Student: The target is the 1,6-anhydro-N-acetylmuramyl-L-alanine amidase AmpD: MLTAPTRVPLTVDTGTGLLSGVRQVLSPNFDARPAGATPEVLIVHGISLPPGEFGGPWIDRLFTGTLPADGHPFFRDLATARLSAHALIRRDGLIVQYVPLGERAWHAGVSQYRGRSGCNDFSIGVELEGSDSTPYTDAQYEQLASLTLALLEAYASMSTDRIVGHADVAPDRKSDPWATFDWPRYRALLQVKRDASGVA

The starting binder is a nanobody, numbered sequentially like the target: QLQLVESGGGLVQAGGSLRLSCTASGFTSFMGWFRQGPGKEREFVASISSDGRLTYYADSVKGRFTISRDNAKNTLYLQMNSLKSEDTAVYYCAADRPEDKDDFSLDLYWGKGTRVTVSS

Folding the sequences together gives this model.
Amino acid sequence: MLTAPTRVPLTVDTGTGLLSGVRQVLSPNFDARPAGATPEVLIVHGISLPPGEFGGPWIDRLFTGTLPADGHPFFRDLATARLSAHALIRRDGLIVQYVPLGERAWHAGVSQYRGRSGCNDFSIGVELEGSDSTPYTDAQYEQLASLTLALLEAYASMSTDRIVGHADVAPDRKSDPWATFDWPRYRALLQVKRDASGVA
Amino acid sequence: QLQLVESGGGLVQAGGSLRLSCTASGFTSFMGWFRQGPGKEREFVASISSDGRLTYYADSVKGRFTISRDNAKNTLYLQMNSLKSEDTAVYYCAADRPEDKDDFSLDLYWGKGTRVTVSS
Repeated sequence: MLTAPTRVPLTVDTGTGLLSGVRQVLSPNFDARPAGATPEVLIVHGISLPPGEFGGPWIDRLFTGTLPADGHPFFRDLATARLSAHALIRRDGLIVQYVPLGERAWHAGVSQYRGRSGCNDFSIGVELEGSDSTPYTDAQYEQLASLTLALLEAYASMSTDRIVGHADVAPDRKSDPWATFDWPRYRALLQVKRDASGVA
Repeated sequence: QLQLVESGGGLVQAGGSLRLSCTASGFTSFMGWFRQGPGKEREFVASISSDGRLTYYADSVKGRFTISRDNAKNTLYLQMNSLKSEDTAVYYCAADRPEDKDDFSLDLYWGKGTRVTVSS
């Protein structure tokens, strides 16, 4: 009999907001959500740093506020930005968590979701390492779907109809996760995983 | 929306030179050149910081290409010398804007590209 996926299942410790079985790189770039706010929306982002390059230490450095301004021309102005995502999924599917899920990460900027401004207050930001010209990997789709399932299990206010891209909440300013992200593929895979797990 | 318009592409013999320009419709911070050769993914060529003081080049073009910018004209340049057949590509200008604070300023604006063909 084949077991469920061979990796340790992703789960959320709701007391700490930490994901199990992922690489932890704790960031100082977060603060408290407004009183009474809980995660309601998953916002999917795309990122490469420097643009078009994968695999380096730079996304970790960006989201922890340690990006060296003189390390690359793109970093010059970015190194002083106060930015973070909750988690990153690298090209090989490795998940890195920077911010506890119950805390407010700084990822959405000026944004609006269904008439509500300030999406950082009530969202979880997940970055996919990729670009506007490179397809995301099979491992990234698998892990995003698994991560999504864990979030739905942990946070009652989240649901499959509250999963959007950065471009959807900031349509005049942002385009990620770009046309290279296959939304129908991701949604189908998520549904398969929900059916297999028994999670509503 | 920031618009970027490249110019200066064309046909040149190997060993020759071309100078590309890219004019931005507004203020920019980071600017860079990328290229896409036949059947290849888009790749980095060169970049320059907002103040013009820091530059970075792909190894394949280092020593042959020079990036510069004129902020008074919102214009980016790429001087390409000692051109090789492998430099044949569509060259794209990319930039971000100074007003993209408080979110990921990693989302670049792109031009439509200018074609460079290096004949052997």

Tutor: All structures and binding effects here are model predictions, so experiments might show something different.

Student: After S50F, does the binder attach to the target better than before?

Tutor: No, it is predicted to attach less well. Binder S50 hydrogen-bonds to target D77, which a phenylalanine side chain cannot do. That loss may matter, but the variant cannot be placed reliably on the target, so its contacts are unknown. The starting design remains the incumbent, our best so far.

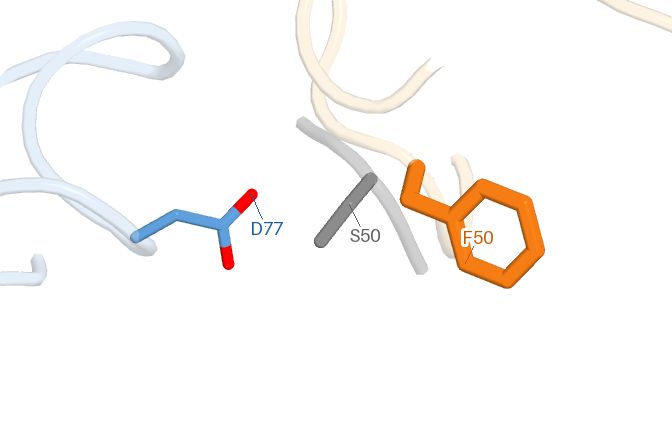
S50F beside target D77, with the old side chain gray, the new one orange and target residues blue. In every panel, a dashed line is a polar contact in that particular model; the discussion ignores those that don't recur across predictions.

Student: Does L54W do anything to binding at all?

Tutor: Yes, it greatly weakens predicted binding. Binder L54 rests against target D70, H72 and P73, whereas the tryptophan variant has no dependable bound arrangement. Perhaps the double ring is too large for the space leucine fills. L54 stays.

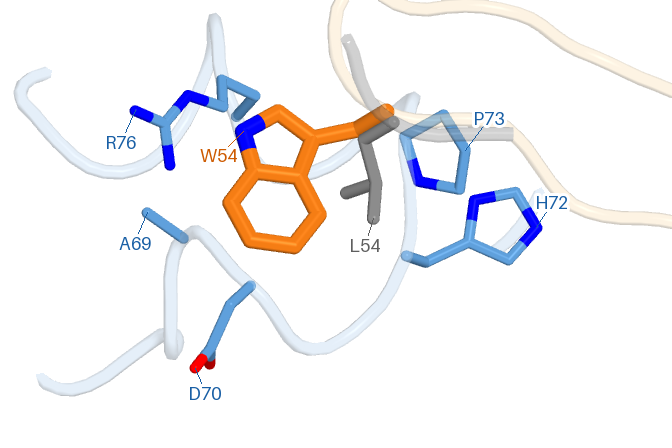
L54W with target A69, D70, H72, P73 and R76.

Student: What happens to binding if we go with D96R?

Tutor: It is predicted to improve, making this variant the incumbent. The aspartate only grazes target F74, while arginine lies against F74 and L78. Its longer chain probably reaches hydrophobic surface that a short carboxylate suits poorly. Binder F104 also gains contact with target A81, though binder Q1 and D103 lose theirs with target D172 and G109, respectively.

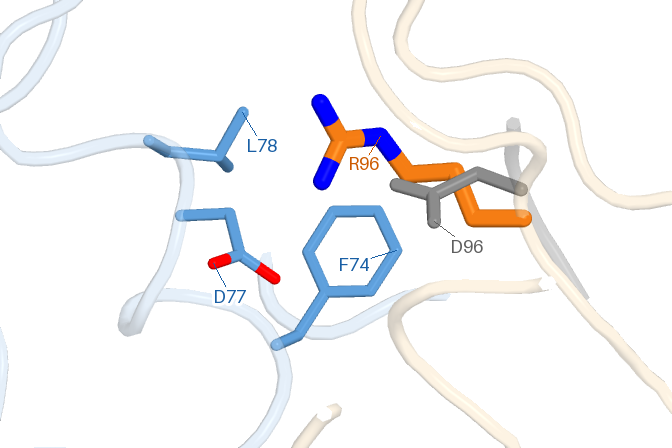
D96R with target F74, D77 and L78.

Student: Is it true, as my colleague thinks, that the I48Y variant binds more poorly than the incumbent?

Tutor: Yes, it is expected to bind far more poorly. Binder I48 hardly meets target P73, and no trustworthy complex emerges with tyrosine. The contacts don't explain this, although a bulky ring might disturb the nanobody's own packing. We keep I48.

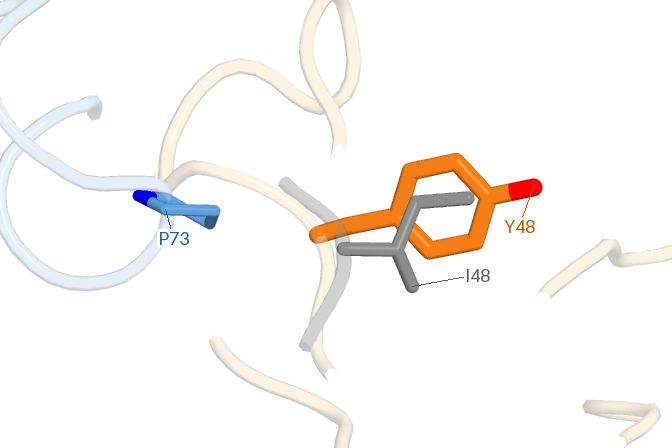
I48Y near target P73, with the variant laid onto the earlier design's pose.

Student: Does the binder attach better after F30Y?

Tutor: Yes, modelled binding is stronger, and Y30 joins the incumbent. Both rings sit against target P73 and F74. The added hydroxyl shows no new hydrogen bond to the target, so the contacts leave the gain unexplained.

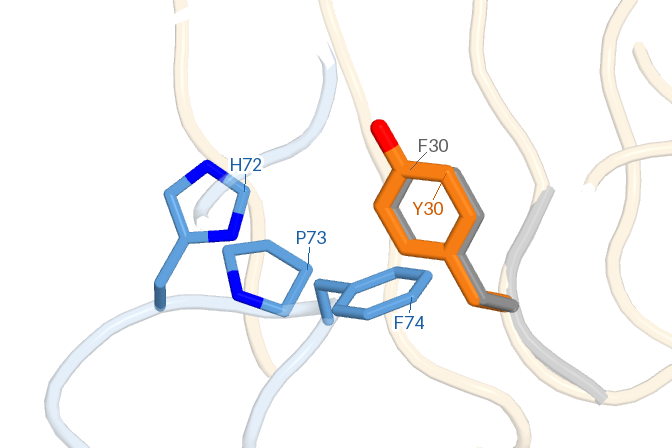
F30Y with target H72, P73 and F74.

Student: Does S50Y have any effect on binding?

Tutor: Yes, computed binding is much weaker, so S50 stays. Serine's hydrogen bond to target D77 disappears, and tyrosine finds no lasting partner. Binder S29 and R96 pick up a hydrogen bond and a salt bridge to D77, apparently without compensating. Since phenylalanine also loses here, the position seems ill suited to large rings.

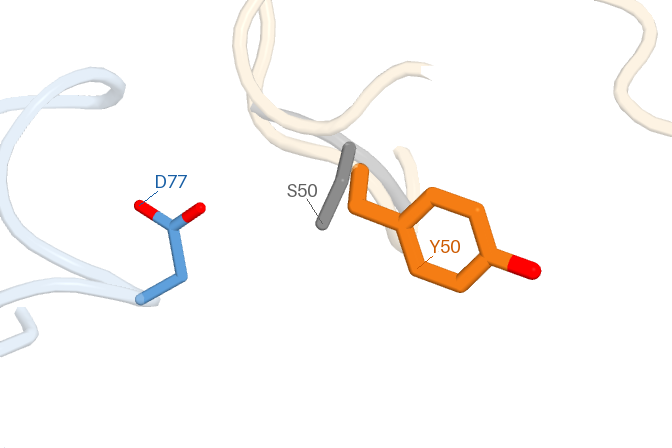
S50Y beside target D77.

Student: What happens to binding with D107E?

Tutor: It improves in the prediction, and the mutation is carried forward. Both acids form a salt bridge with target K174 and a hydrogen bond to the S175 backbone, despite the like charge of target D176 nearby. Glutamate adds a second hydrogen bond to S175 and contact with target R173, plausibly because it reaches one carbon farther. Binder D103, L106 and L108 also gain contacts with target V110, L62 and F74, respectively.

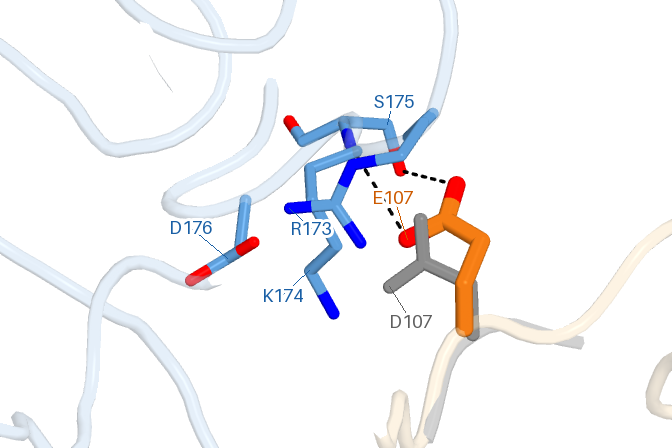
D107E with target R173, K174, S175 and D176.

Student: My colleague expects D103I to bind more poorly than the incumbent. Is that so?

Tutor: Yes, the prediction agrees. Binder D103 touches target V110, hydrogen-bonds to its backbone and forms a salt bridge with target R173. Isoleucine's side chain can make neither polar interaction and settles against nothing, which likely explains the decline despite a new hydrogen bond from binder E41 to target T134. D103 remains.

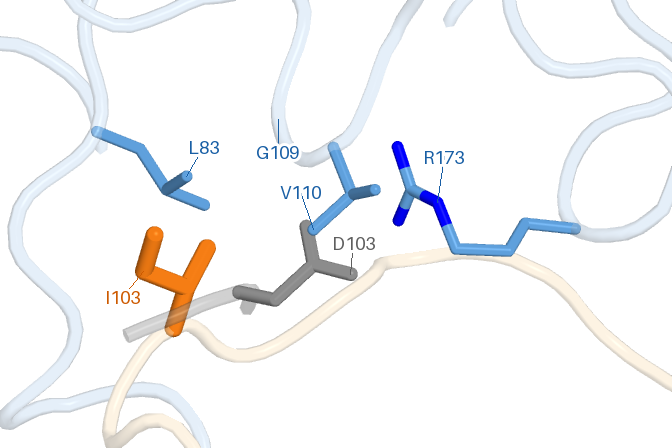
D103I with target L83, G109, V110 and R173.

Student: With F104V, does the binder hold the target better than before?

Tutor: No, it is expected to hold less well. Binder F104 lies against target A81 and L83, while valine meets L83 and H107. Both side chains are hydrophobic, but the smaller one probably fills this site less fully. The incumbent keeps F104.

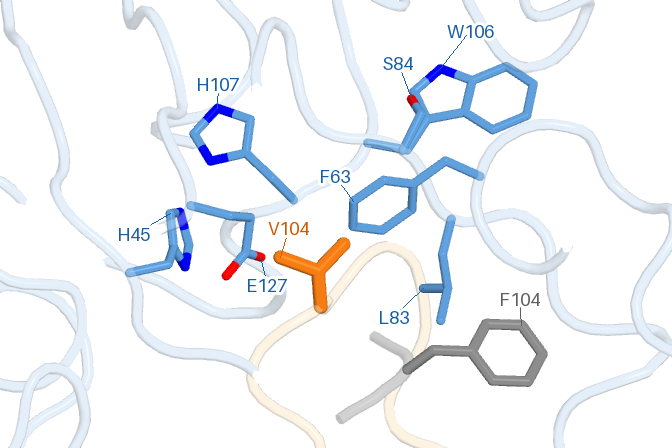
F104V amid target residues including H45, F63, L83 and H107, with the old binder laid onto the new pose.

Student: Does Y30V change binding at all?

Tutor: Yes, it strengthens predicted binding and gives a new incumbent. Valine still touches target P73 and F74. Binder S29 gains a hydrogen bond to target D77, and binder F34 and F44 now meet target F74 and H72, respectively. Meanwhile, binder S50 loses its bond to D77, and binder S49 leaves target P73 and R76. The surfaces may settle together differently, but size alone cannot be the reason, since tyrosine beats the smaller phenylalanine.

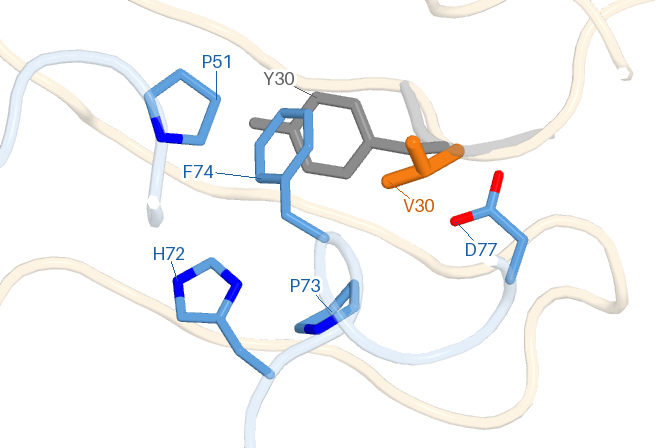
Y30V with target P51, H72, P73, F74 and D77.

Student: What happens if we go with D102N?

Tutor: Nothing really; modelled binding is roughly unchanged, and the incumbent stands. Binder D102 only brushes target V110, and asparagine has no persistent contact, so this charge appears to contribute little.

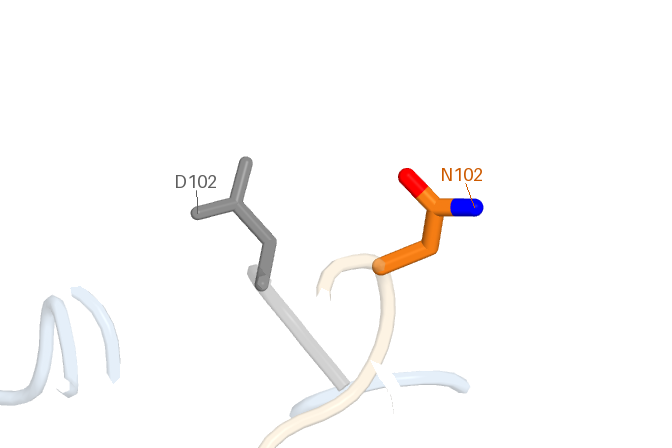
D102N, with the old binder laid onto the new pose and no target residue close enough to draw.

Student: Does the L106I variant bind more poorly than the incumbent, as my colleague suspects?

Tutor: Yes, its predicted binding is far poorer, so L106 stays. Leucine nestles among target I47, L62 and L78. Isoleucine keeps I47 and L78 but misses L62, and binder D103 no longer packs against target V110. These side chains are the same size, which suggests that shape matters: isoleucine branches closer to the backbone.

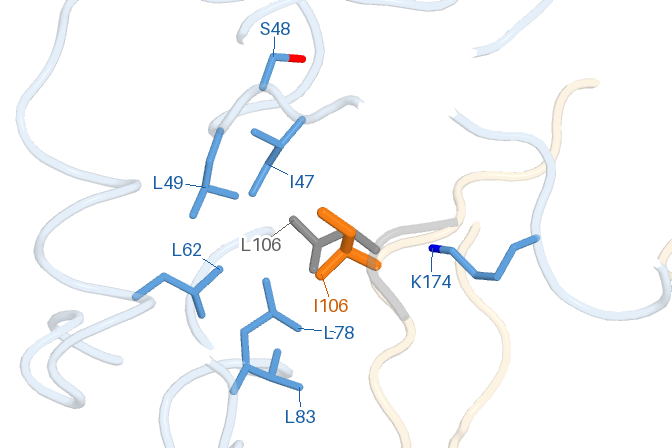
L106I amid target residues including I47, L62 and L78.

Student: Does the binder attach better after E107T?

Tutor: No, the computed attachment is weaker. Glutamate's salt bridge with target K174 and hydrogen bonds to S175 vanish, and threonine only skims target R173 and K174. Binder S49 gains a hydrogen bond to target R76, but threonine seems to lack the charge and reach this position favors. E107 is retained.

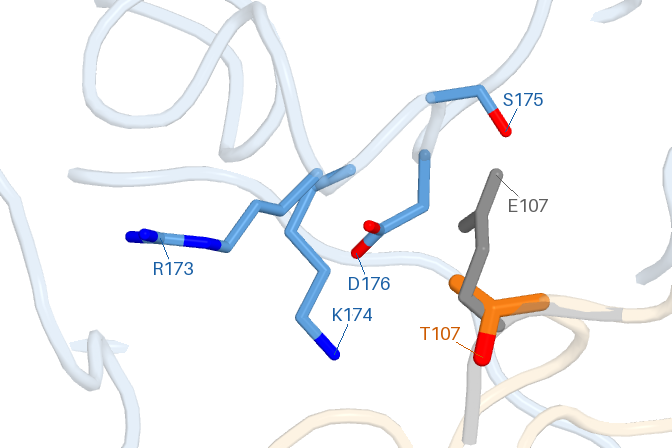
E107T with target R173, K174, S175 and D176.

Student: Does R96N do anything to binding?

Tutor: Yes, it is predicted to weaken it sharply. In the incumbent, R96 hydrogen-bonds to the backbone of target F74 and leans on L78, while asparagine holds no stable contact. Other contacts shift both ways: binder K101 gains target D77, for example, while binder L106 loses target I47. Like aspartate, asparagine is probably too short. R96 stays.

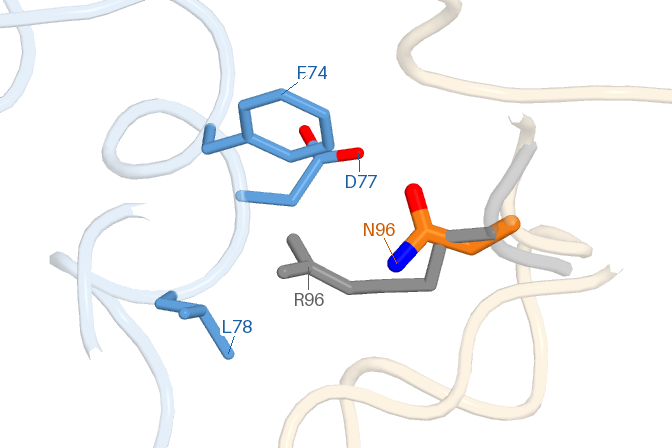
R96N with target F74, D77 and L78.

Student: What does Y56T do to binding?

Tutor: Very little; expected binding is about the same, so the incumbent keeps Y56. Both residues touch target H72 and P73, suggesting that the ring is dispensable. Binder S49 and E107 gain some packing, while binder F44 and L54 lose some.

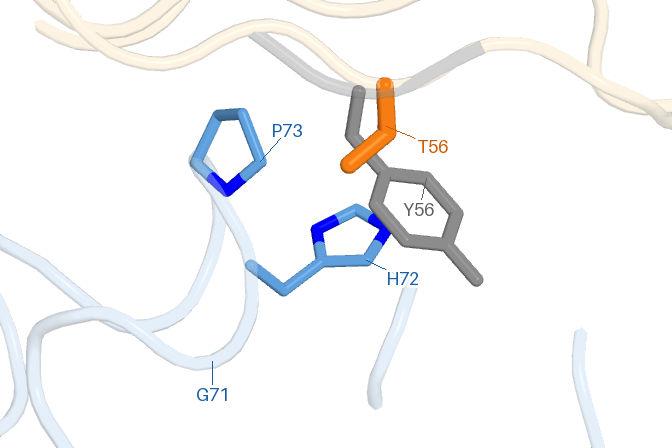
Y56T with target G71, H72 and P73.

Student: Which variant ranks highest overall?

Tutor: The one carrying F30V, D96R and D107E, which is predicted to bind far better than the start: QLQLVESGGGLVQAGGSLRLSCTASGFTSVMGWFRQGPGKEREFVASISSDGRLTYYADSVKGRFTISRDNAKNTLYLQMNSLKSEDTAVYYCAARRPEDKDDFSLELYWGKGTRVTVSS

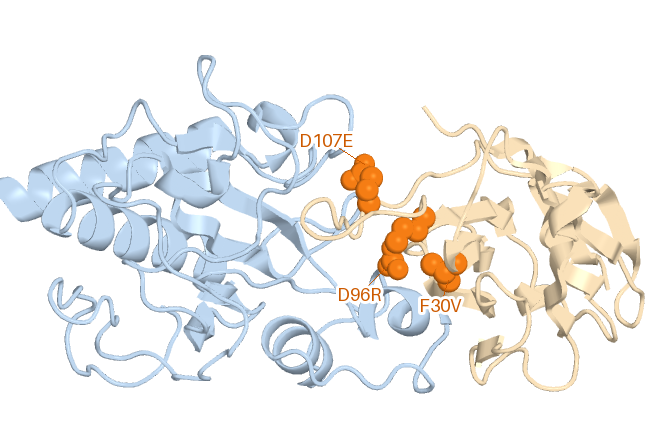
The whole final complex, with the target pale blue, the binder pale orange and side chains that differ from the start as orange spheres.

Student: So what does this target want from a binder?

Tutor: The predictions favor well-fitted hydrophobic side chains: binder V30 against target P73 and F74, binder L54 against H72 and P73, binder F104 against A81 and L83, and binder L106 among I47, L62 and L78. They also favor polar groups that reach their partners: arginine at 96 for the target's F74 backbone, aspartate at 103 for its V110 backbone, and glutamate at 107 for its K174 and S175.

On the binder, they disfavor large aromatics at 48, 50 and 54, short side chains at 96, loss of the acid at 103 or 107, valine at 104 and isoleucine at 106. Positions 102 and 56 look more forgiving, at least toward asparagine and threonine, respectively.